Designing a minibinder against a bacterial YdhG-like domain-containing protein

A tyrosine on a loop marked the site on this target, a bacterial YdhG-like domain-containing protein, alongside strands bearing aromatic, aliphatic and basic side chains. All structures and binding effects described here were computed, and none was measured.

Target sequence: MATGQSAPTTIDAYIDGFPNDVRAILRRIRTAVKEAAPEAEEAIKYGIPTFVLHGNLVHFAAFRHHIGFYPAPSGIDHFKDALSAYARAKGSVRFPLDTPIPYELIKRIVRFRVTENTTRKAPKKTATTTAKRTSTTTSKTTSKTTSKKAPTRPRKNTE

Starting minibinder, 92 residues: SEELKKKIIKQADLLEKGLKAKGANPSFFISDLKKAVRNGEDVRLALMIVLEQYMPIIKENKEIQKIAQKIADLAYKAFGDFPLSVEKYLNQ

Computed backbone of the complex, before any changes:
């Protein structure tokens, strides 16, 4: 029962719906996220690429003139100084397509979100098996615990 | 509340109609917005995605902006989080 809107169900299919220059950017963002969160699962939610690790981690999308990056409000707030040159709202930031995408900043934001989700996800972990000393990096911050859904999404924005 | 969710769903249907009347095909994104409303999660994100996807149309149509703003206001009332100014978001 296709309506002519066979929306992508994978990030690969999502990326395939864009022109070559935008595809390259989207692939590099995907790679940056995977490098920073190697255990995250890929999904499509709300029609856009989503990474999940103990709840939603980050989303991103290409639009006509910018990349939208959605690392949750905490990801925006924690990095507000580094993001000061970009248009932002709570939970979102826009990276213009006509300027270099800050892939290293994206990785830093994703790593922060990984720490947030992992710290919040471990509600009753009693670590009694480690005989030596255990070094634990703690990061705290709120993050939503959300099961992923993979809504299908049209690949192309219409102008 | 379930009553607030129903109000948001009605506004989402109006948003879909308004966008269709301007030549868009928003049904997939509106369906996701309604699902977010029913689940009570990610409603702000789902609305922002609609705004981003159809930004040229929405920026130039105040009636559509008013519908989107009503969704944002009702969602804030129903689910908390923070208020969203559609006009400011579109004009960043």
């Amino acid at each position: 029962m296709a309506t002519g809107q066979s929306a992508p169900t994978t990030i690969d299919a999502y990326i395939d719906g864009f022109p070559n220059d935008v595809r390259a950017i989207l692939r590099r963002i995907r790679t940056a996220v995977k490098e920073a969160a190697p255990e995250a699962e890929e999904a499509i939610k709300y029609g856009i690429p989503t990474f999940v690790l103990h709840g939603n981690l980050v989303h991103f999308a290409a639009f006509r003139h910018h990349i939208g990056f959605y690392p949750a409000p905490s990801g925006i707030d924690h990095f507000k100084d580094a993001l000061s040159a970009y248009a932002r709202a709570k939970g979102s930031v826009r990276f213009p397509l006509d300027t270099p995408i800050p892939y290293e900043l994206i990785k830093r934001i994703v790593r922060f979100r990984v720490t947030e989700n992992t710290t919040r996800k471990a509600p009753k972990k009693t670590a009694t098996t480690t005989a030596k000393r255990t070094s634990t990096t703690t990061s705290k911050t709120t993050s939503k615990t959300t099961s992923k859904k993979a809504p299908t999404r049209p690949r192309k924005n219409t102008e | 509340s379930e009553e607030l969710k129903k109000k948001i769903i009605k506004q989402a249907d109006l948003l879909e109609k308004g966008l269709k009347a301007k030549g868009a095909n928003p049904s997939f994104f509106i369906s996701d917005l309604k699902k977010a409303v029913r689940n009570g999660e990610d409603v702000r994100l789902a609305l922002m995605i609609v705004l981003e996807q159809y930004m040229p149309i929405i920026k130039e149509n105040k009636e559509i902006q008013k519908i989107a703003q009503k969704i944002a206001d009702l969602a804030y009332k129903a689910f908390g989080d923070f208020p969203l100014s559609v006009e400011k978001y579109l004009n960043q």

In the starting model, that tyrosine, target Tyr46, met binder Asp32, Asp42, Leu45 and Ala46. The binder's third helix also reached target Ile48, His59, Phe63, His66 and Tyr70, while its C-terminal region lay along the target from Arg88 to Arg94. Each variant carried one swap and was compared with the parent, the best design up to that point.

1. The swap p.Leu45Lys, in the binder's third helix, was strongly disfavored by the calculation. Leucine had rested against the rings of target Tyr46, His59 and Tyr70. With lysine there, the binder could not be placed reliably, so there were no new contacts to read. The likely problem was burying a charge in an aromatic patch suited to a hydrocarbon side chain.

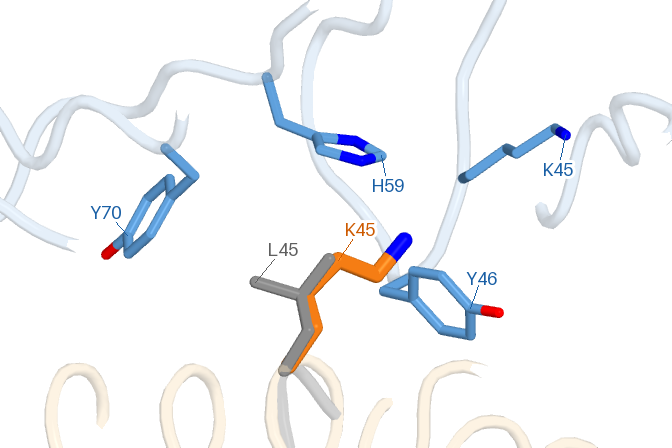
The p.Leu45Lys variant is laid onto the parent's pose, with the old side chain gray, the new one orange, and target Lys45, Tyr46, His59 and Tyr70 blue. Dashes in these pictures mark polar contacts in a single prediction; a bond that most other predictions lack is treated as absent in the text.

2. With p.Ile49Leu, one helical turn along, predicted affinity was lower. Isoleucine had contacted target Ile48 and Tyr70; leucine kept both and added Tyr46. However, the binder shifted, and its Asp42 lost hydrogen bonds to target Tyr46 and Asn56. Moving the side chain's branch point may have changed how the helix was seated.

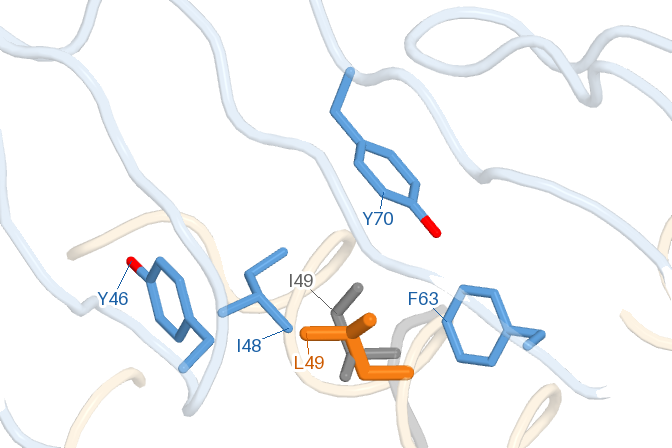
The p.Ile49Leu swap is shown with target Tyr46, Ile48, Phe63 and Tyr70.

3. In the loop before the third helix, p.Asp42Leu was expected to hurt badly. Aspartate had leaned on target Tyr46 and hydrogen-bonded to both it and Asn56. The variant gave no trustworthy binding geometry. A leucine side chain cannot form hydrogen bonds, and a small polar residue may also have helped shape this binder loop.

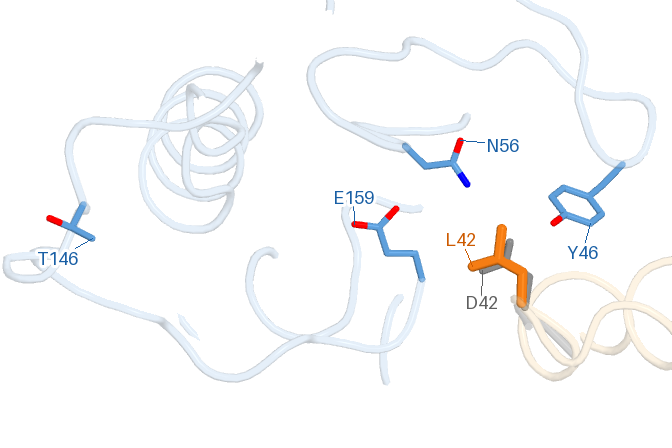
Target Tyr46 and Asn56 appear in this view of p.Asp42Leu.

4. Next door, p.Glu41Trp lowered predicted affinity. Glutamate had only grazed target Tyr46, and the much larger tryptophan did no more. The binder moved, its Gln92 giving up a hydrogen bond to the backbone of target Arg88 and gaining contact with Ala87 and Arg94. The ring apparently added hydrophobic bulk that the target did little to cover.

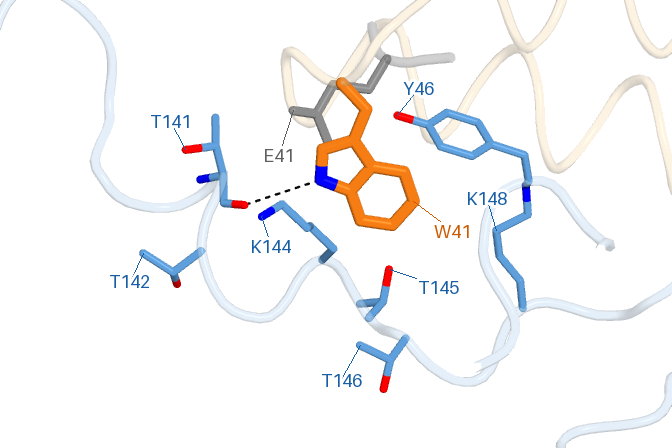
The p.Glu41Trp swap is drawn with target Tyr46 and C-terminal residues including Thr141 and Lys144.

5. The calculation disfavored nothing about the interface explicitly in p.Lys35Ile, a second-helix swap, yet predicted affinity was lower. Neither lysine nor isoleucine made a lasting contact with the target. The binder's placement changed, but the contacts did not explain the loss.

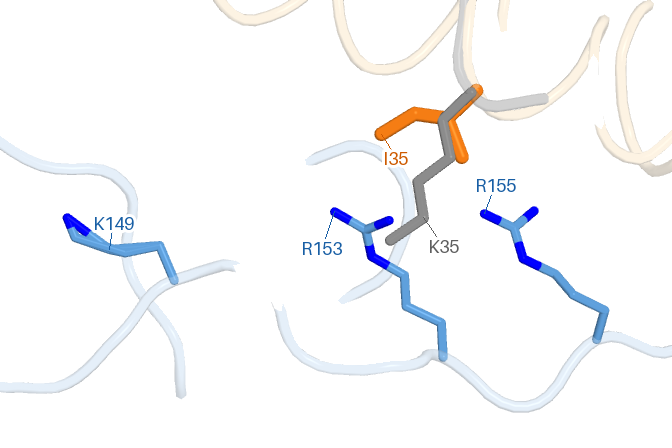
Target Lys149, Arg153 and Arg155 are shown with p.Lys35Ile.

6. In the fifth helix, p.Tyr89Met was expected to hurt. Methionine kept the hydrogen bond from its own backbone to target Arg94, but lost the tyrosine's packing against target Ala89. The binder shifted, and its Ile49 came away from target Tyr70. The broad ring may have steadied this end of the interface better than a flexible chain could.

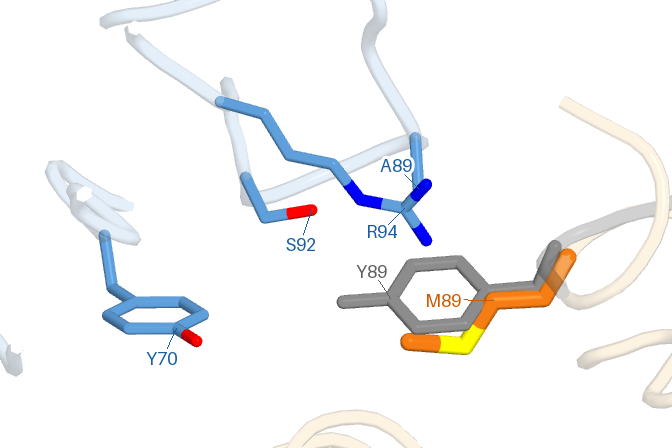
The p.Tyr89Met swap appears with target Tyr70, Ala89, Ser92 and Arg94.

7. For p.Asp32Val, in the second helix, predicted affinity was much higher, and this variant became the parent. Aspartate had touched target Tyr46 and hydrogen-bonded to the backbone of Gly47; valine kept only the tyrosine contact. A nonpolar group probably suited that ring better than a carboxylate, which is costly to strip of water. The binder also resettled. Its Asp42 traded side-chain hydrogen bonds to target Tyr46 and Asn56 for a bond from its own backbone to Tyr46, its Ala46 left that tyrosine, and its Gln92 gained contact with target Ala87 and Arg94.

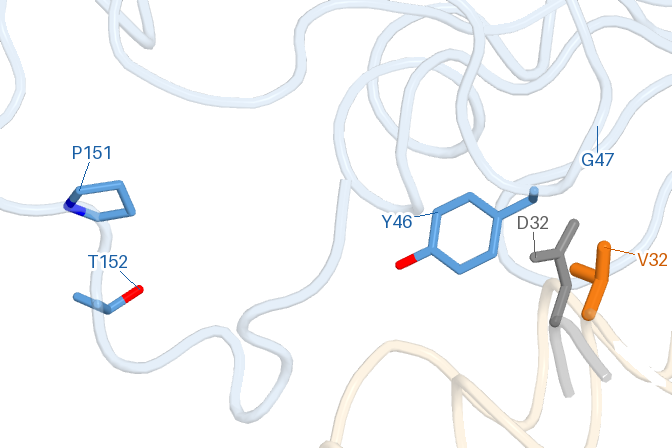
Target Tyr46 and Gly47 are drawn with p.Asp32Val.

8. On the new parent, p.Leu45Tyr was heavily disfavored. Tyrosine still met target Tyr46 and Tyr70 but lost the leucine's contact with His59. As the binder moved, its Phe28 left target Gly47 and its Gln92 lost the hydrogen bond to the backbone of target Arg88. The ring was plausibly too long and rigid for the space.

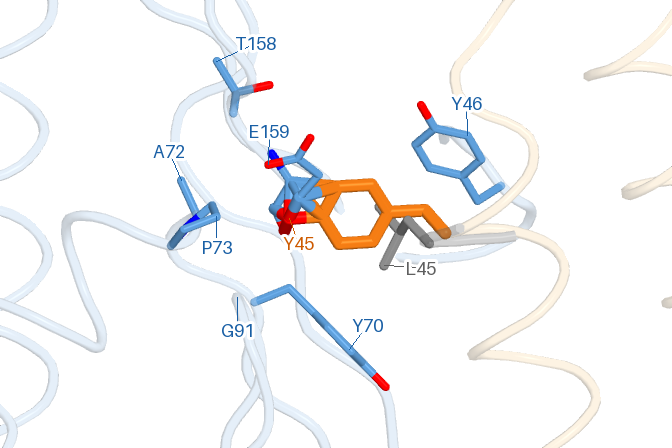
The p.Leu45Tyr swap is shown with target Tyr46, Tyr70, Ala72, Pro73 and Gly91.

9. Further along the third helix, p.Tyr54Arg gave far lower predicted affinity. Neither residue consistently touched the target, and the only contact lost was between binder Gln92 and target Arg94. That seemed too little to explain the drop; replacing a ring with a long charged chain may instead have disturbed the binder's own packing.

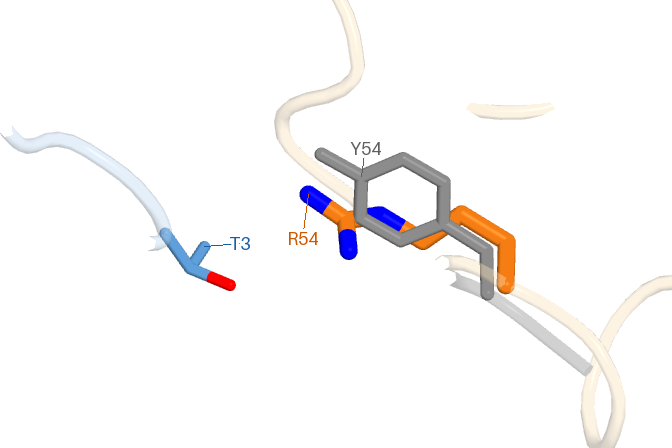
Target Thr3 appears in the close-up of p.Tyr54Arg.

10. The first-helix swap p.Ala12Ile was disfavored by the calculation. Both residues lay away from the target, although binder Asp42 switched from its backbone to its side chain in bonding to target Tyr46. The cause was unclear, but isoleucine is bulkier than alanine and a poorer helix former.

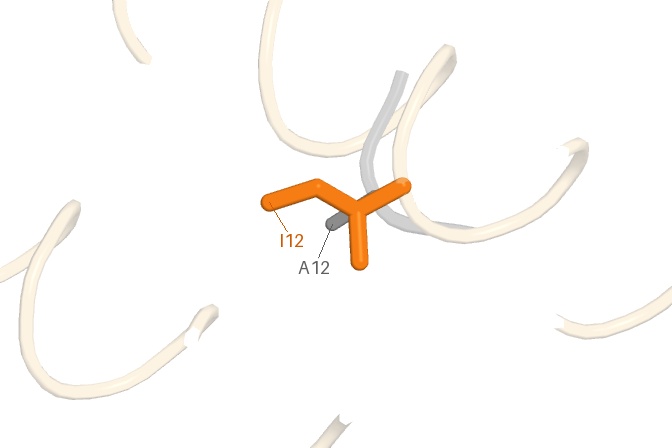
The p.Ala12Ile swap is shown with no target residue near enough to draw.

11. In a binder loop, p.Asn25Leu was expected to hurt severely. Neither side chain held a contact with the target, and binder Asp42 made the same switch as in the previous variant. The interface offered little explanation. Asparagine often supports turns and helix starts, a role leucine may have been unable to fill.

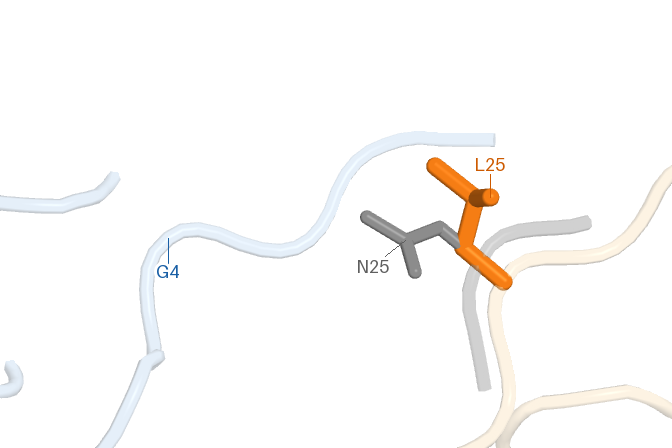
Target Gly4 is drawn with p.Asn25Leu.

12. With p.Pro56Asp, in the third helix, predicted affinity rose, and the swap was carried forward alongside Val32. Proline had simply rested against target Arg64, whereas aspartate formed a salt bridge with it. No other contact changed, so pairing with this positively charged target loop was the likeliest source of the gain.

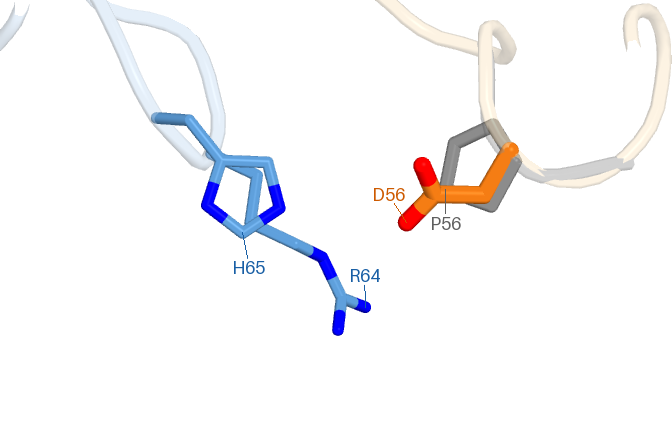
For p.Pro56Asp, the old binder is laid onto the new pose, with target Arg64 and His65 shown.

13. One turn back, p.Glu52Asp was favored by the calculation and joined the parent. Glutamate had packed against target Phe63 and His66, hydrogen-bonded to His66 and formed a salt bridge with Arg94. Aspartate gave up the bridge, kept the rest and added a hydrogen bond to target Tyr70, while binder Ile49 gained contact with target Tyr46. The shorter acid seemingly fitted well enough to outweigh the lost ion pair.

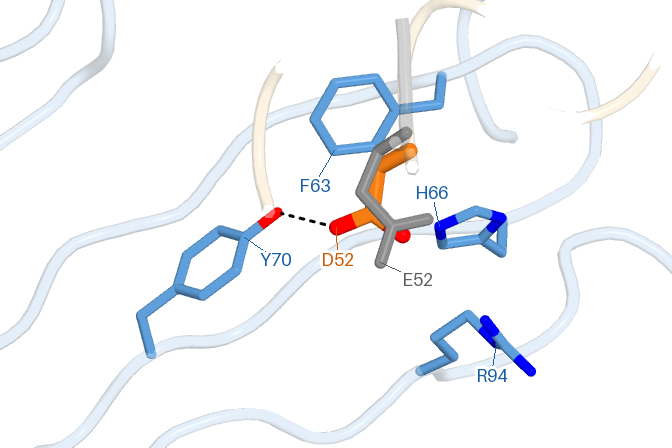
The p.Glu52Asp swap appears with target Phe63, His66, Tyr70 and Arg94.

14. The swap p.Tyr54His left predicted affinity essentially unchanged, and the parent kept its tyrosine. Histidine likewise made no persistent target contact, though the binder shifted and its Ile49 lost touch with target Tyr46. Set beside the arginine variant, this suggested that the position tolerated another ring much better than a long, charged chain.

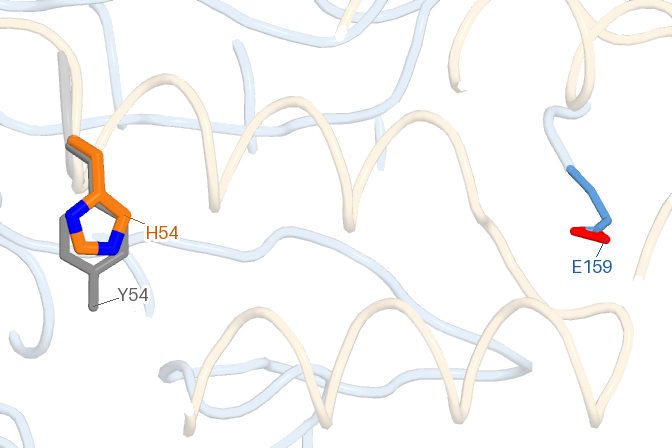
Target Glu159 is shown with p.Tyr54His.

15. Tried again on the parent carrying Asp52 and Asp56, p.Leu45Tyr sharply lowered predicted affinity. Tyrosine retained target Tyr46 and Tyr70 and reached Gly91, but again lost His59. Binder Glu41 and Asp42 also stopped packing against target Tyr46. The same outcome on two parents pointed to a poor fit for the larger side chain.

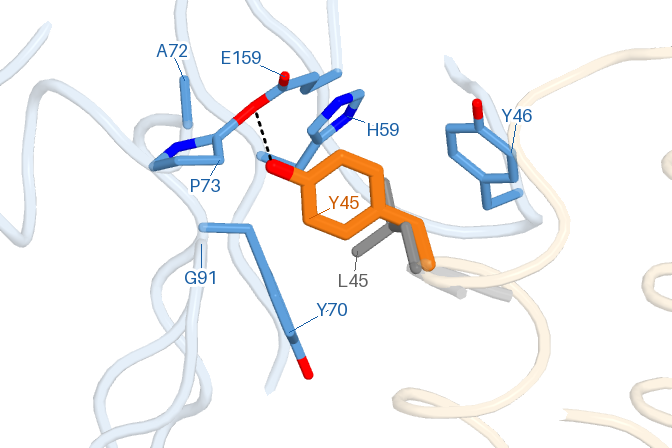
The p.Leu45Tyr swap is drawn with target residues including Tyr46, His59, Tyr70 and Gly91.

The best design overall was variant 13, combining p.Asp32Val, p.Pro56Asp and p.Glu52Asp. Its predicted affinity was much higher than that of the start, and its interface was modelled with confidence.

Final sequence: SEELKKKIIKQADLLEKGLKAKGANPSFFISVLKKAVRNGEDVRLALMIVLDQYMDIIKENKEIQKIAQKIADLAYKAFGDFPLSVEKYLNQ

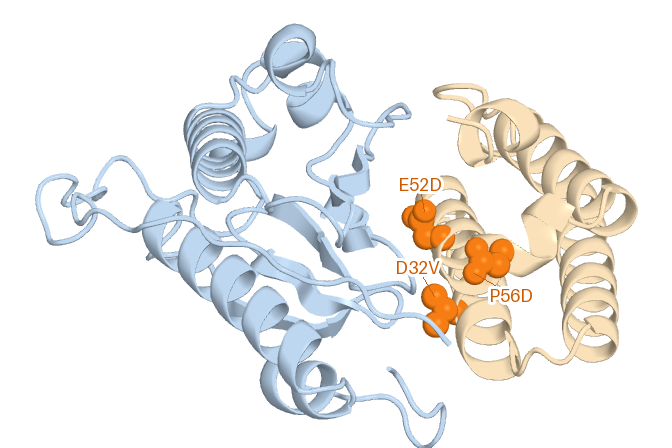
The whole final complex is shown with the target pale blue, the binder pale orange and the side chains that differ from the start as orange spheres.

Taken together, the predictions favored aliphatic packing around target Tyr46. Valine at binder position 32 gave the largest gain despite costing hydrogen bonds. Leucine at 45 spanned target Tyr46, His59 and Tyr70, where both lysine and tyrosine were strongly disfavored. Isoleucine was preferred to leucine at 49, and position 42 did much better as aspartate than as leucine, so added hydrophobicity near this tyrosine was no general recipe.

Further along the third helix, the predictions favored short acids: binder Asp52 for hydrogen bonds to target His66 and Tyr70, and Asp56 for a salt bridge to target Arg64 and a hydrogen bond to His65. Tyrosine was preferred to methionine at binder position 89, against target Ala89. Binder Phe28, Phe29 and Phe82 supplied further packing but were never varied. Away from the main contacts, the calculation argued against large hydrophobic replacements at binder positions 12, 25, 35 and 41, and against arginine in place of the ring at 54.